# Changing a Nanobody Against an Acb2/Tad1 Hairpin Domain-Containing Protein

One lysine stood out on the helical surface of the target, an Acb2/Tad1 hairpin domain-containing protein. The starting nanobody's CDR3 loop met it with packing, a hydrogen bond and a salt bridge. All structures and binding outcomes here were predicted by computation, and none came from an experiment.

Target sequence: MDNQHRKIKGYRELSQAEIDLMNEIKAKGAELDELITKLHASQDAITNEFGTGDAEPRRWISIGKTHLQQGLMALTRAVAKPEFF

Starting nanobody: EVQLLESGGGEVQPGGSLRLSCAASGFTLSTSTMSWYRQAPGKQREWVSTIYVSGSTQYAESVKGRFTISRDNAKNTLYLQMSSLRAEDTAVYYCAKYKSLFSPYPDDDRGNGYWGQGTLVTVKP

Modelled complex:
């Protein structure tokens, strides 16, 4: 009986419109994941052919991935709006 | 926990064939971009092949036409079918899982995220 009064902090139900937006955000993230992996593969192909490590382009890819992760987290938060208590 | 376990390596004669397996646990393989890499003694790790969530595939020029990446979603297993093997294909082969943009863990310095322990392929001279 008492377990029914426990609440998980930060939880709320999402509306169907919010669920649809969350799914759109996830779909766009998957497209960006594929792009980033193709950028890595392009750099790997260059390294395979020439054997020389130029770290600068790989560093830019890593920076771009980090910013996209941050952006997707912010968009997700804008939709899900986690509750406190 | 993400775990990747490669198997199927061994010794083979030039021109021979071998199929590598990568058993995945802790995630659904079909929802992740997966890759194979290899590292020969004294050389840098080299990209071999990638299979995307969409099912599209991509290959390094040195293996194109000889290697085929695939997956069996029911067994949660990634494969690398290798044929027309050459001495220069001798290496430890690693399967790798891409850390997605929604992963709570940042990339490590290897770029693709999670790695197996590797399986040795030796092509006799």
């Amino acid at each position: 009986m008492d377990n029914q009064h426990r609440k998980i902090k930060g939880y709320r139900e999402l509306s169907q419109a919010e669920i649809d937006l969350m799914n759109e955000i996830k779909a766009k993230g998957a497209e960006l994941d594929e792009l980033i992996t193709k950028l890595h593969a392009s750099q790997d192909a260059i390294t395979n052919e020439f054997g020389t490590g130029d770290a600068e382009p790989r560093r830019w890819i890593s920076i771009g991935k980090t910013h996209l992760q941050q952006g997707l987290m912010a968009l997700t938060r804008a939709v899900a709006k986690p509750e406190f208590f | 926990e993400v775990q990747l376990l490669e198997s199927g390596g061994g010794e083979v004669q030039p021109g021979g064939s071998l199929r590598l397996s990568c058993a995945a646990s802790g995630f659904t393989l079909s929802t992740s971009t997966m890759s194979w890499y290899r590292q020969a003694p004294g050389k840098q790790r080299e990209w071999v092949s990638t299979i995307y969530v969409s099912g599209s595939t991509q290959y390094a020029e040195s293996v194109k036409g000889r290697f085929t990446i695939s997956r069996d979603n029911a067994k949660n297993t990634l494969y690398l079918q290798m044929s027309s093997l050459r001495a220069e294909d001798t290496a430890v082969y690693y399967c790798a899982k891409y850390k997605s943009l929604f992963s709570p863990y940042p990339d490590d310095d290897r770029g693709n995220g999670y790695w197996g322990q590797g399986t040795l392929v030796t092509v006799k001279p």

Numbering ran sequentially along each chain, not by an antibody scheme. The lysine was target K65, and beside it binder Y98, L101 and F102 covered a patch that included target G29, D33, I36 and L72. Binder T33 and Y52 lay against target T37, while the binder's framework reached target D44, A45 and N48. Each mutant was compared with the baseline, the best design up to that point.

## Y to W at position 98, G to S at position 111

The mutant with Y to W at position 98 and G to S at position 111 was predicted to bind worse. Binder Y98 had hydrogen-bonded to target D33 and rested against D33, I36 and K65, while binder G111 had no consistent partner. Tryptophan is bulkier and lacks tyrosine's hydroxyl, but the mutant could not be placed reliably, and neither change could be blamed alone.

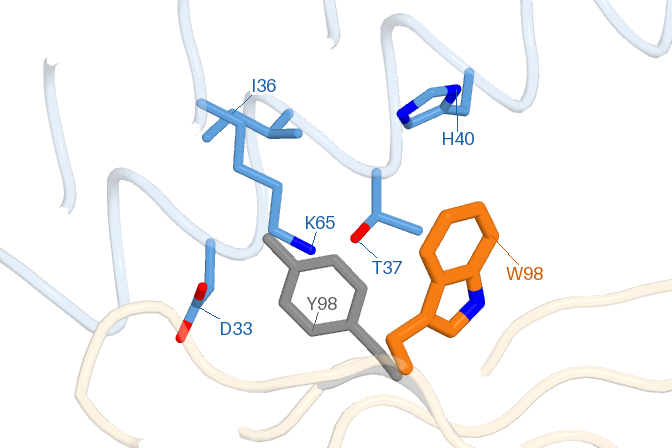
Y to W at position 98, with the old side chain gray, the new one orange, and target D33, I36, T37, H40 and K65 blue. Dashes in these pictures mark polar contacts in a single prediction; some don't hold up in repeat predictions, and the text doesn't count them.

## L to D at position 101

Predicted binding deteriorated after L to D at position 101. The leucine had nestled among target L32, I36, L68 and L72, its backbone bonded to D33. No dependable complex emerged for the mutant. Aspartate probably suited the spot poorly because it brought a charge among hydrocarbon side chains and next to another acid.

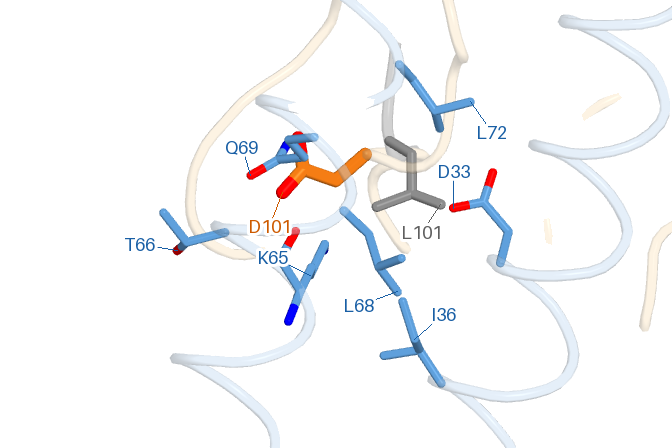
L to D at position 101, overlaid on the earlier pose near target D33, I36, L68 and L72.

## G to D at position 111

With G to D at position 111, the nanobody was expected to grip the target less well. The glycine had made no lasting contact, and the mutant's placement was uncertain, so contacts did not explain the loss. Glycine may have allowed a loop shape that a side chain hindered.

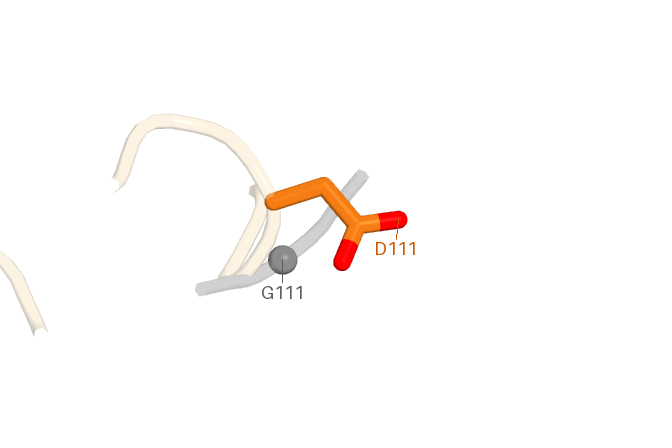
G to D at position 111, with no target residue near enough to draw.

## L to R at position 101, F to V at position 102

When L to R at position 101 and F to V at position 102 were introduced, modelled binding weakened. Binder F102 had extended the leucine's nonpolar footprint across target K26, G29 and L72. Added charge, a lost ring or both could have spoiled that fit, though no trustworthy arrangement was found. The starting design remained the baseline.

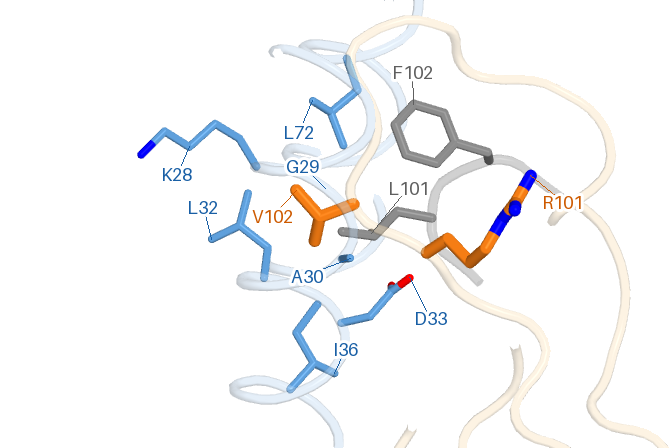
L to R at position 101 and F to V at position 102, overlaid on the earlier pose near target G29, D33, I36 and L72.

## K to E at position 99

Once the binder took on K to E at position 99, the result was a large improvement in predicted binding. Both residues hydrogen-bonded to target K65 through the backbone, so the benefit plausibly came from replacing a positive charge with a negative one near that lysine. Binder R110 also gained a salt bridge to target D44, although it approached the like-charged target R58. This mutant became the baseline.

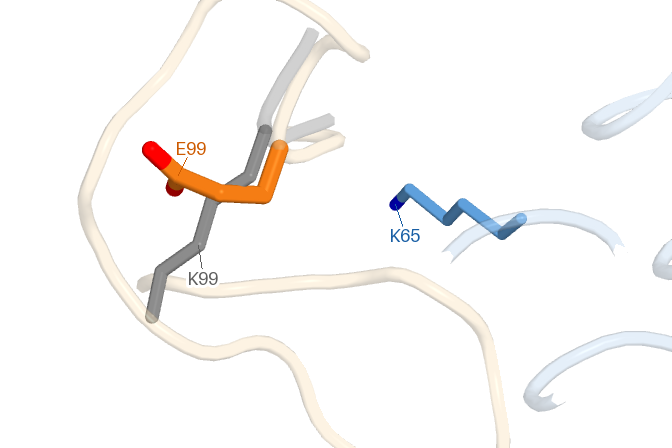
K to E at position 99, beside target K65.

## Y to F at position 52

In computed binding, the mutant with Y to F at position 52 was improved. Either ring lay against target E34, T37 and K38, so the hydroxyl was unnecessary for that packing. Binder S54 gained a hydrogen bond to target E34, perhaps because CDR2 settled differently. F52 joined E99 in the baseline.

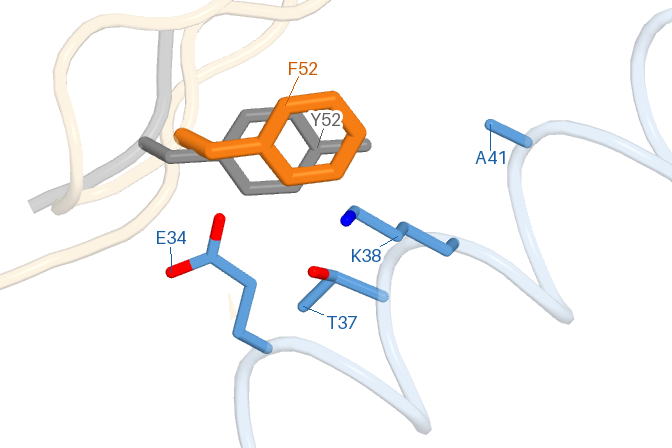
Y to F at position 52, with target E34, T37, K38 and A41.

## L to I at position 101

The mutant with L to I at position 101 was predicted to bind about as well as the baseline. Isoleucine kept the backbone bonds to target D33 and Q69 and still touched L68 and L72, but gave up L32, I36 and K65. Binder S54 added a backbone bond to target E34. The patch apparently accepted either aliphatic shape, and the baseline kept leucine.

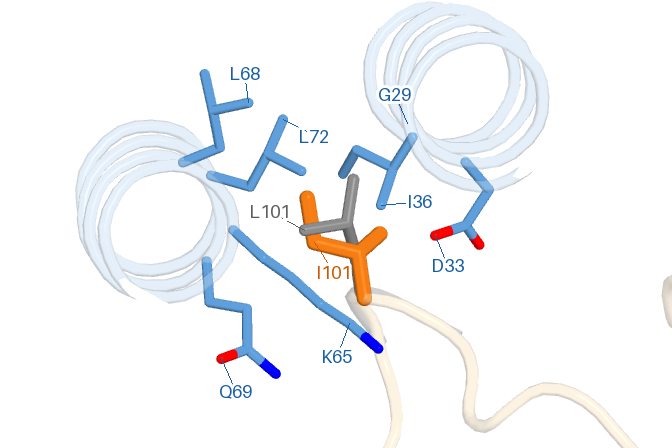
L to I at position 101, among target D33, I36, L68, Q69 and L72.

## D to S at position 107, R to Y at position 110

Modelled binding declined after D to S at position 107 and R to Y at position 110. Serine replaced a salt bridge to target K65 with a hydrogen bond. Tyrosine kept the backbone bond to target H40 and leaned on R58, but forfeited the bridge to D44. Elsewhere, hydrogen bonds to target E34 and Q69 disappeared. Losing the charge pairs probably outweighed any relief from repulsion.

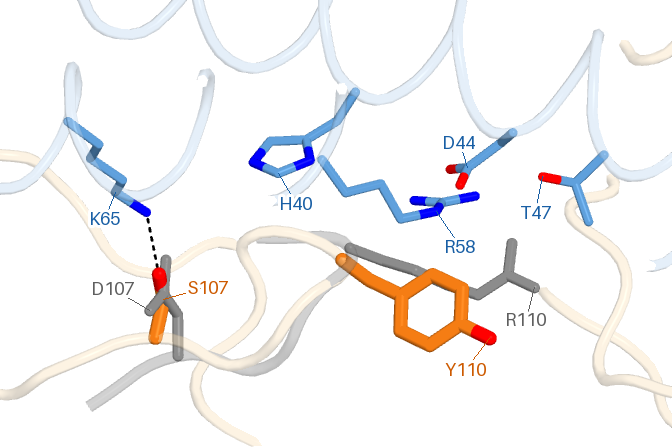
D to S at position 107 and R to Y at position 110, with target H40, D44, R58 and K65.

## G to T at position 111

With G to T at position 111, the predicted grip was far worse. Glycine had only grazed target H40 and K65, and threonine found no stable partner. Binder Y98 lost its hydrogen bond to target D33, while binder R110 no longer sat close to target R58. These indirect effects suggested that a branched side chain disturbed CDR3.

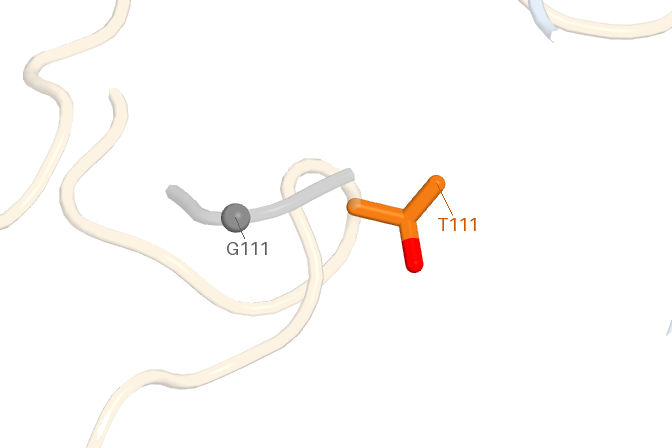
G to T at position 111, with the old binder overlaid on the new pose and no target residue near enough to draw.

## Q to W at position 58, Y to Q at position 98

When Q to W at position 58 and Y to Q at position 98 were introduced, computed binding was essentially unchanged. Binder Q58 had merely brushed target A41, whereas tryptophan covered K38, A41 and S42. Binder Q98 retained contact with target T37 but lost D33, I36 and K65. Gains and losses, including shifts elsewhere, may have cancelled. Neither change was kept.

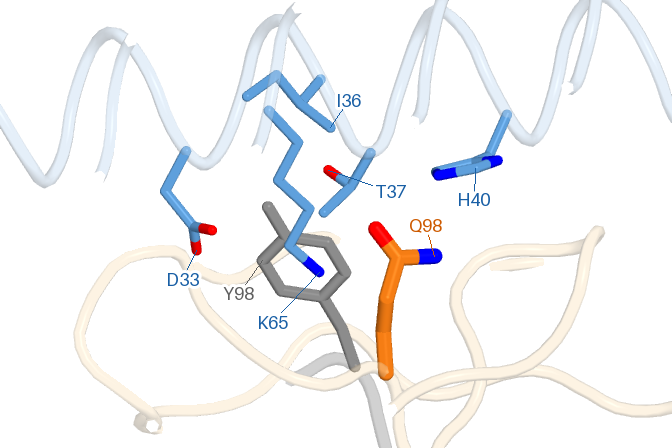
Y to Q at position 98, with target D33, I36, T37, H40 and K65.

## D to L at position 107

Giving the binder D to L at position 107 resulted in a large loss of predicted binding. Leucine still touched target K65 but could not form aspartate's salt bridge, and a new hydrogen bond from binder Y98 to that lysine did not compensate. This single change pointed to the value of negative charge here.

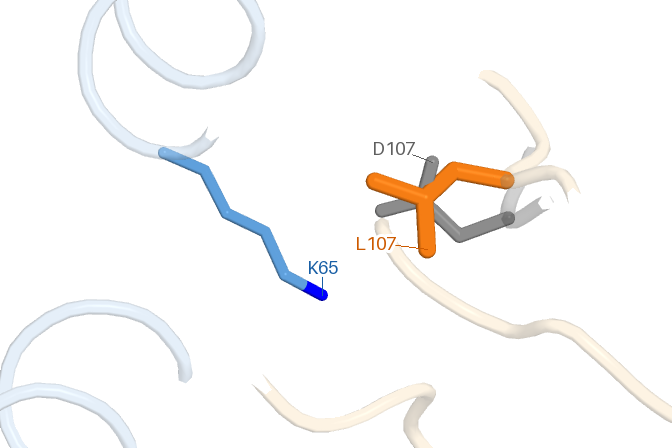
D to L at position 107, beside target K65.

## F to P at position 52, D to Y at position 107

In modelled binding, the mutant with F to P at position 52 and D to Y at position 107 was impaired. Proline reached target E34 but no longer T37 or K38. Tyrosine traded the salt bridge for packing against target K65 and a hydrogen bond to T66. Either change could have contributed.

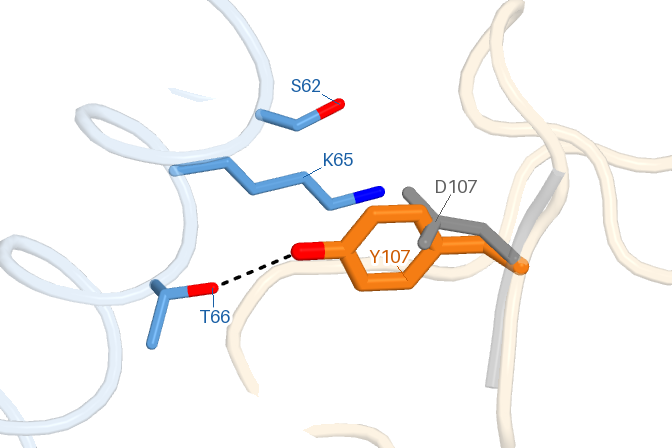
D to Y at position 107, with target S62, K65 and T66.

## F to L at position 52, L to Y at position 101

The mutant with F to L at position 52 and L to Y at position 101 was predicted to bind far worse. It yielded no reliable complex to inspect. Leucine removed the ring lying across target E34, T37 and K38, and tyrosine may have crowded the patch around target I36 and L68, but their effects could not be separated.

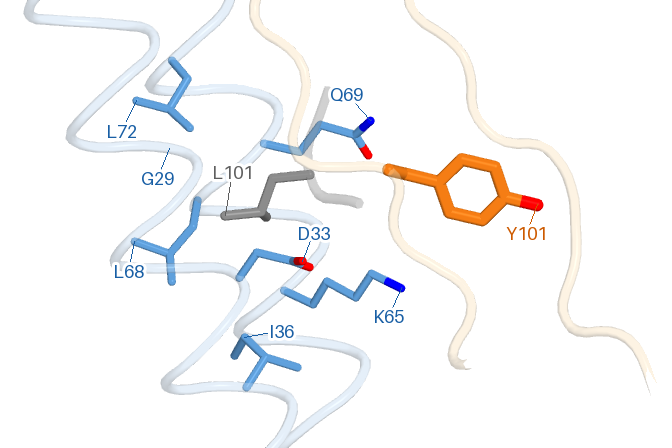
L to Y at position 101, among target D33, I36, L68 and L72.

## T to S at position 33, L to I at position 101

Predicted binding improved after T to S at position 33 and L to I at position 101. Serine, like threonine, touched target T37. Isoleucine kept the backbone bonds to target D33 and Q69, gaining G29 while leaving L32, I36 and L68. Binder F102 exchanged target L72 for A30, and binder S54 added a backbone bond to target E34.

Isoleucine alone had made little difference, which suggested that serine or the combination mattered, though the contacts at position 33 did not show why. Both changes entered the baseline.

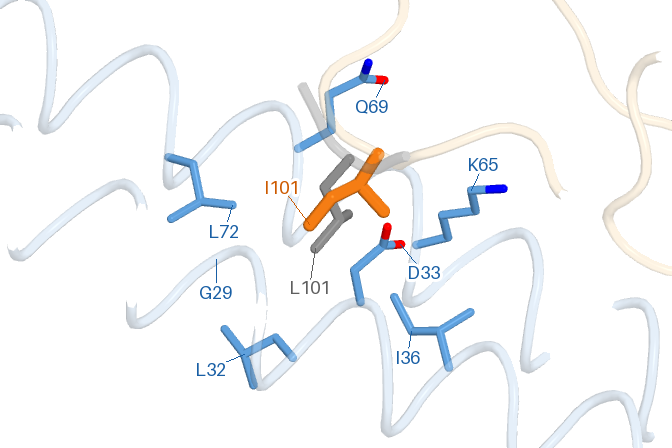
L to I at position 101, with target G29, D33, K65, Q69 and L72.

## R to K at position 110

With R to K at position 110, the expected grip stayed about the same. Lysine preserved the backbone bond to target H40, the salt bridge to D44 and the proximity to R58. Either positive side chain seemed adequate, and the baseline retained arginine.

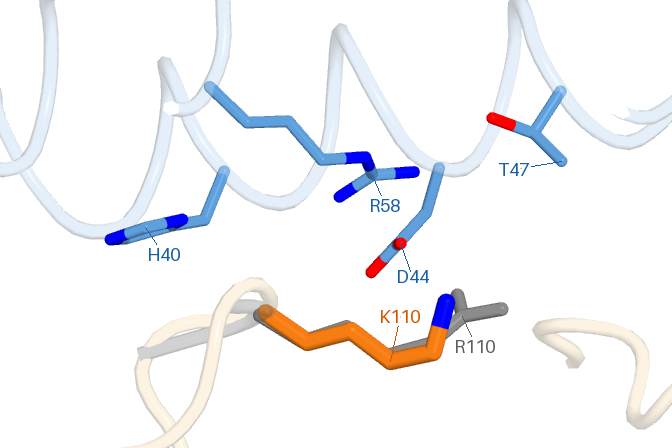
R to K at position 110, with target H40, D44, T47 and R58.

## S to N at position 54

When S to N at position 54 was introduced, computed binding weakened. Serine had hydrogen-bonded to target E34 through both backbone and side chain, and asparagine lost the backbone bond. Binder F102 also slipped from target A30 back to L72. The longer side chain may have prevented CDR2 from approaching as closely.

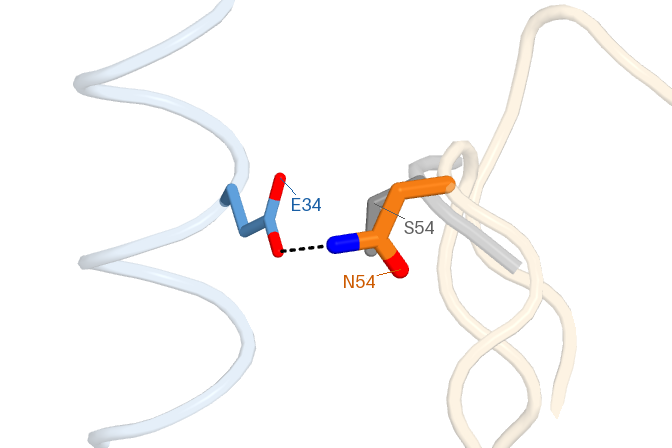
S to N at position 54, beside target E34.

## What the predictions favored

The best design combined T to S at position 33, Y to F at position 52, K to E at position 99 and L to I at position 101. It was predicted to bind far better than the start, with a confidently modelled interface.

Final nanobody: EVQLLESGGGEVQPGGSLRLSCAASGFTLSTSSMSWYRQAPGKQREWVSTIFVSGSTQYAESVKGRFTISRDNAKNTLYLQMSSLRAEDTAVYYCAKYESIFSPYPDDDRGNGYWGQGTLVTVKP

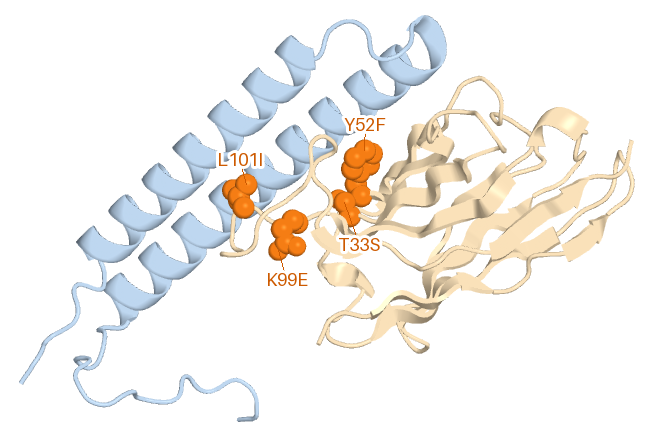
The final complex, with the target pale blue, the binder pale orange and the changed side chains as orange spheres.

The predictions favored acidic binder residues at 99 and 107 around target K65, and a positive residue at 110 opposite target D44. They favored leucine or isoleucine at binder position 101, with its backbone bonded to target D33 and Q69. Near target E34 and T37, they preferred phenylalanine at 52, serine at 54 and, alongside I101, serine at 33. Binder Y98 and F102 also carried the interface but were never changed alone, and framework Y37, E46 and W47 went untested.

The changes to avoid were an acid at 101, loss of the charge at 107, asparagine at 54 and replacement of G111, despite that glycine's scant contact. Arginine or tyrosine at 101 and removal of the ring at 52 also looked unfavorable, though only as parts of paired changes.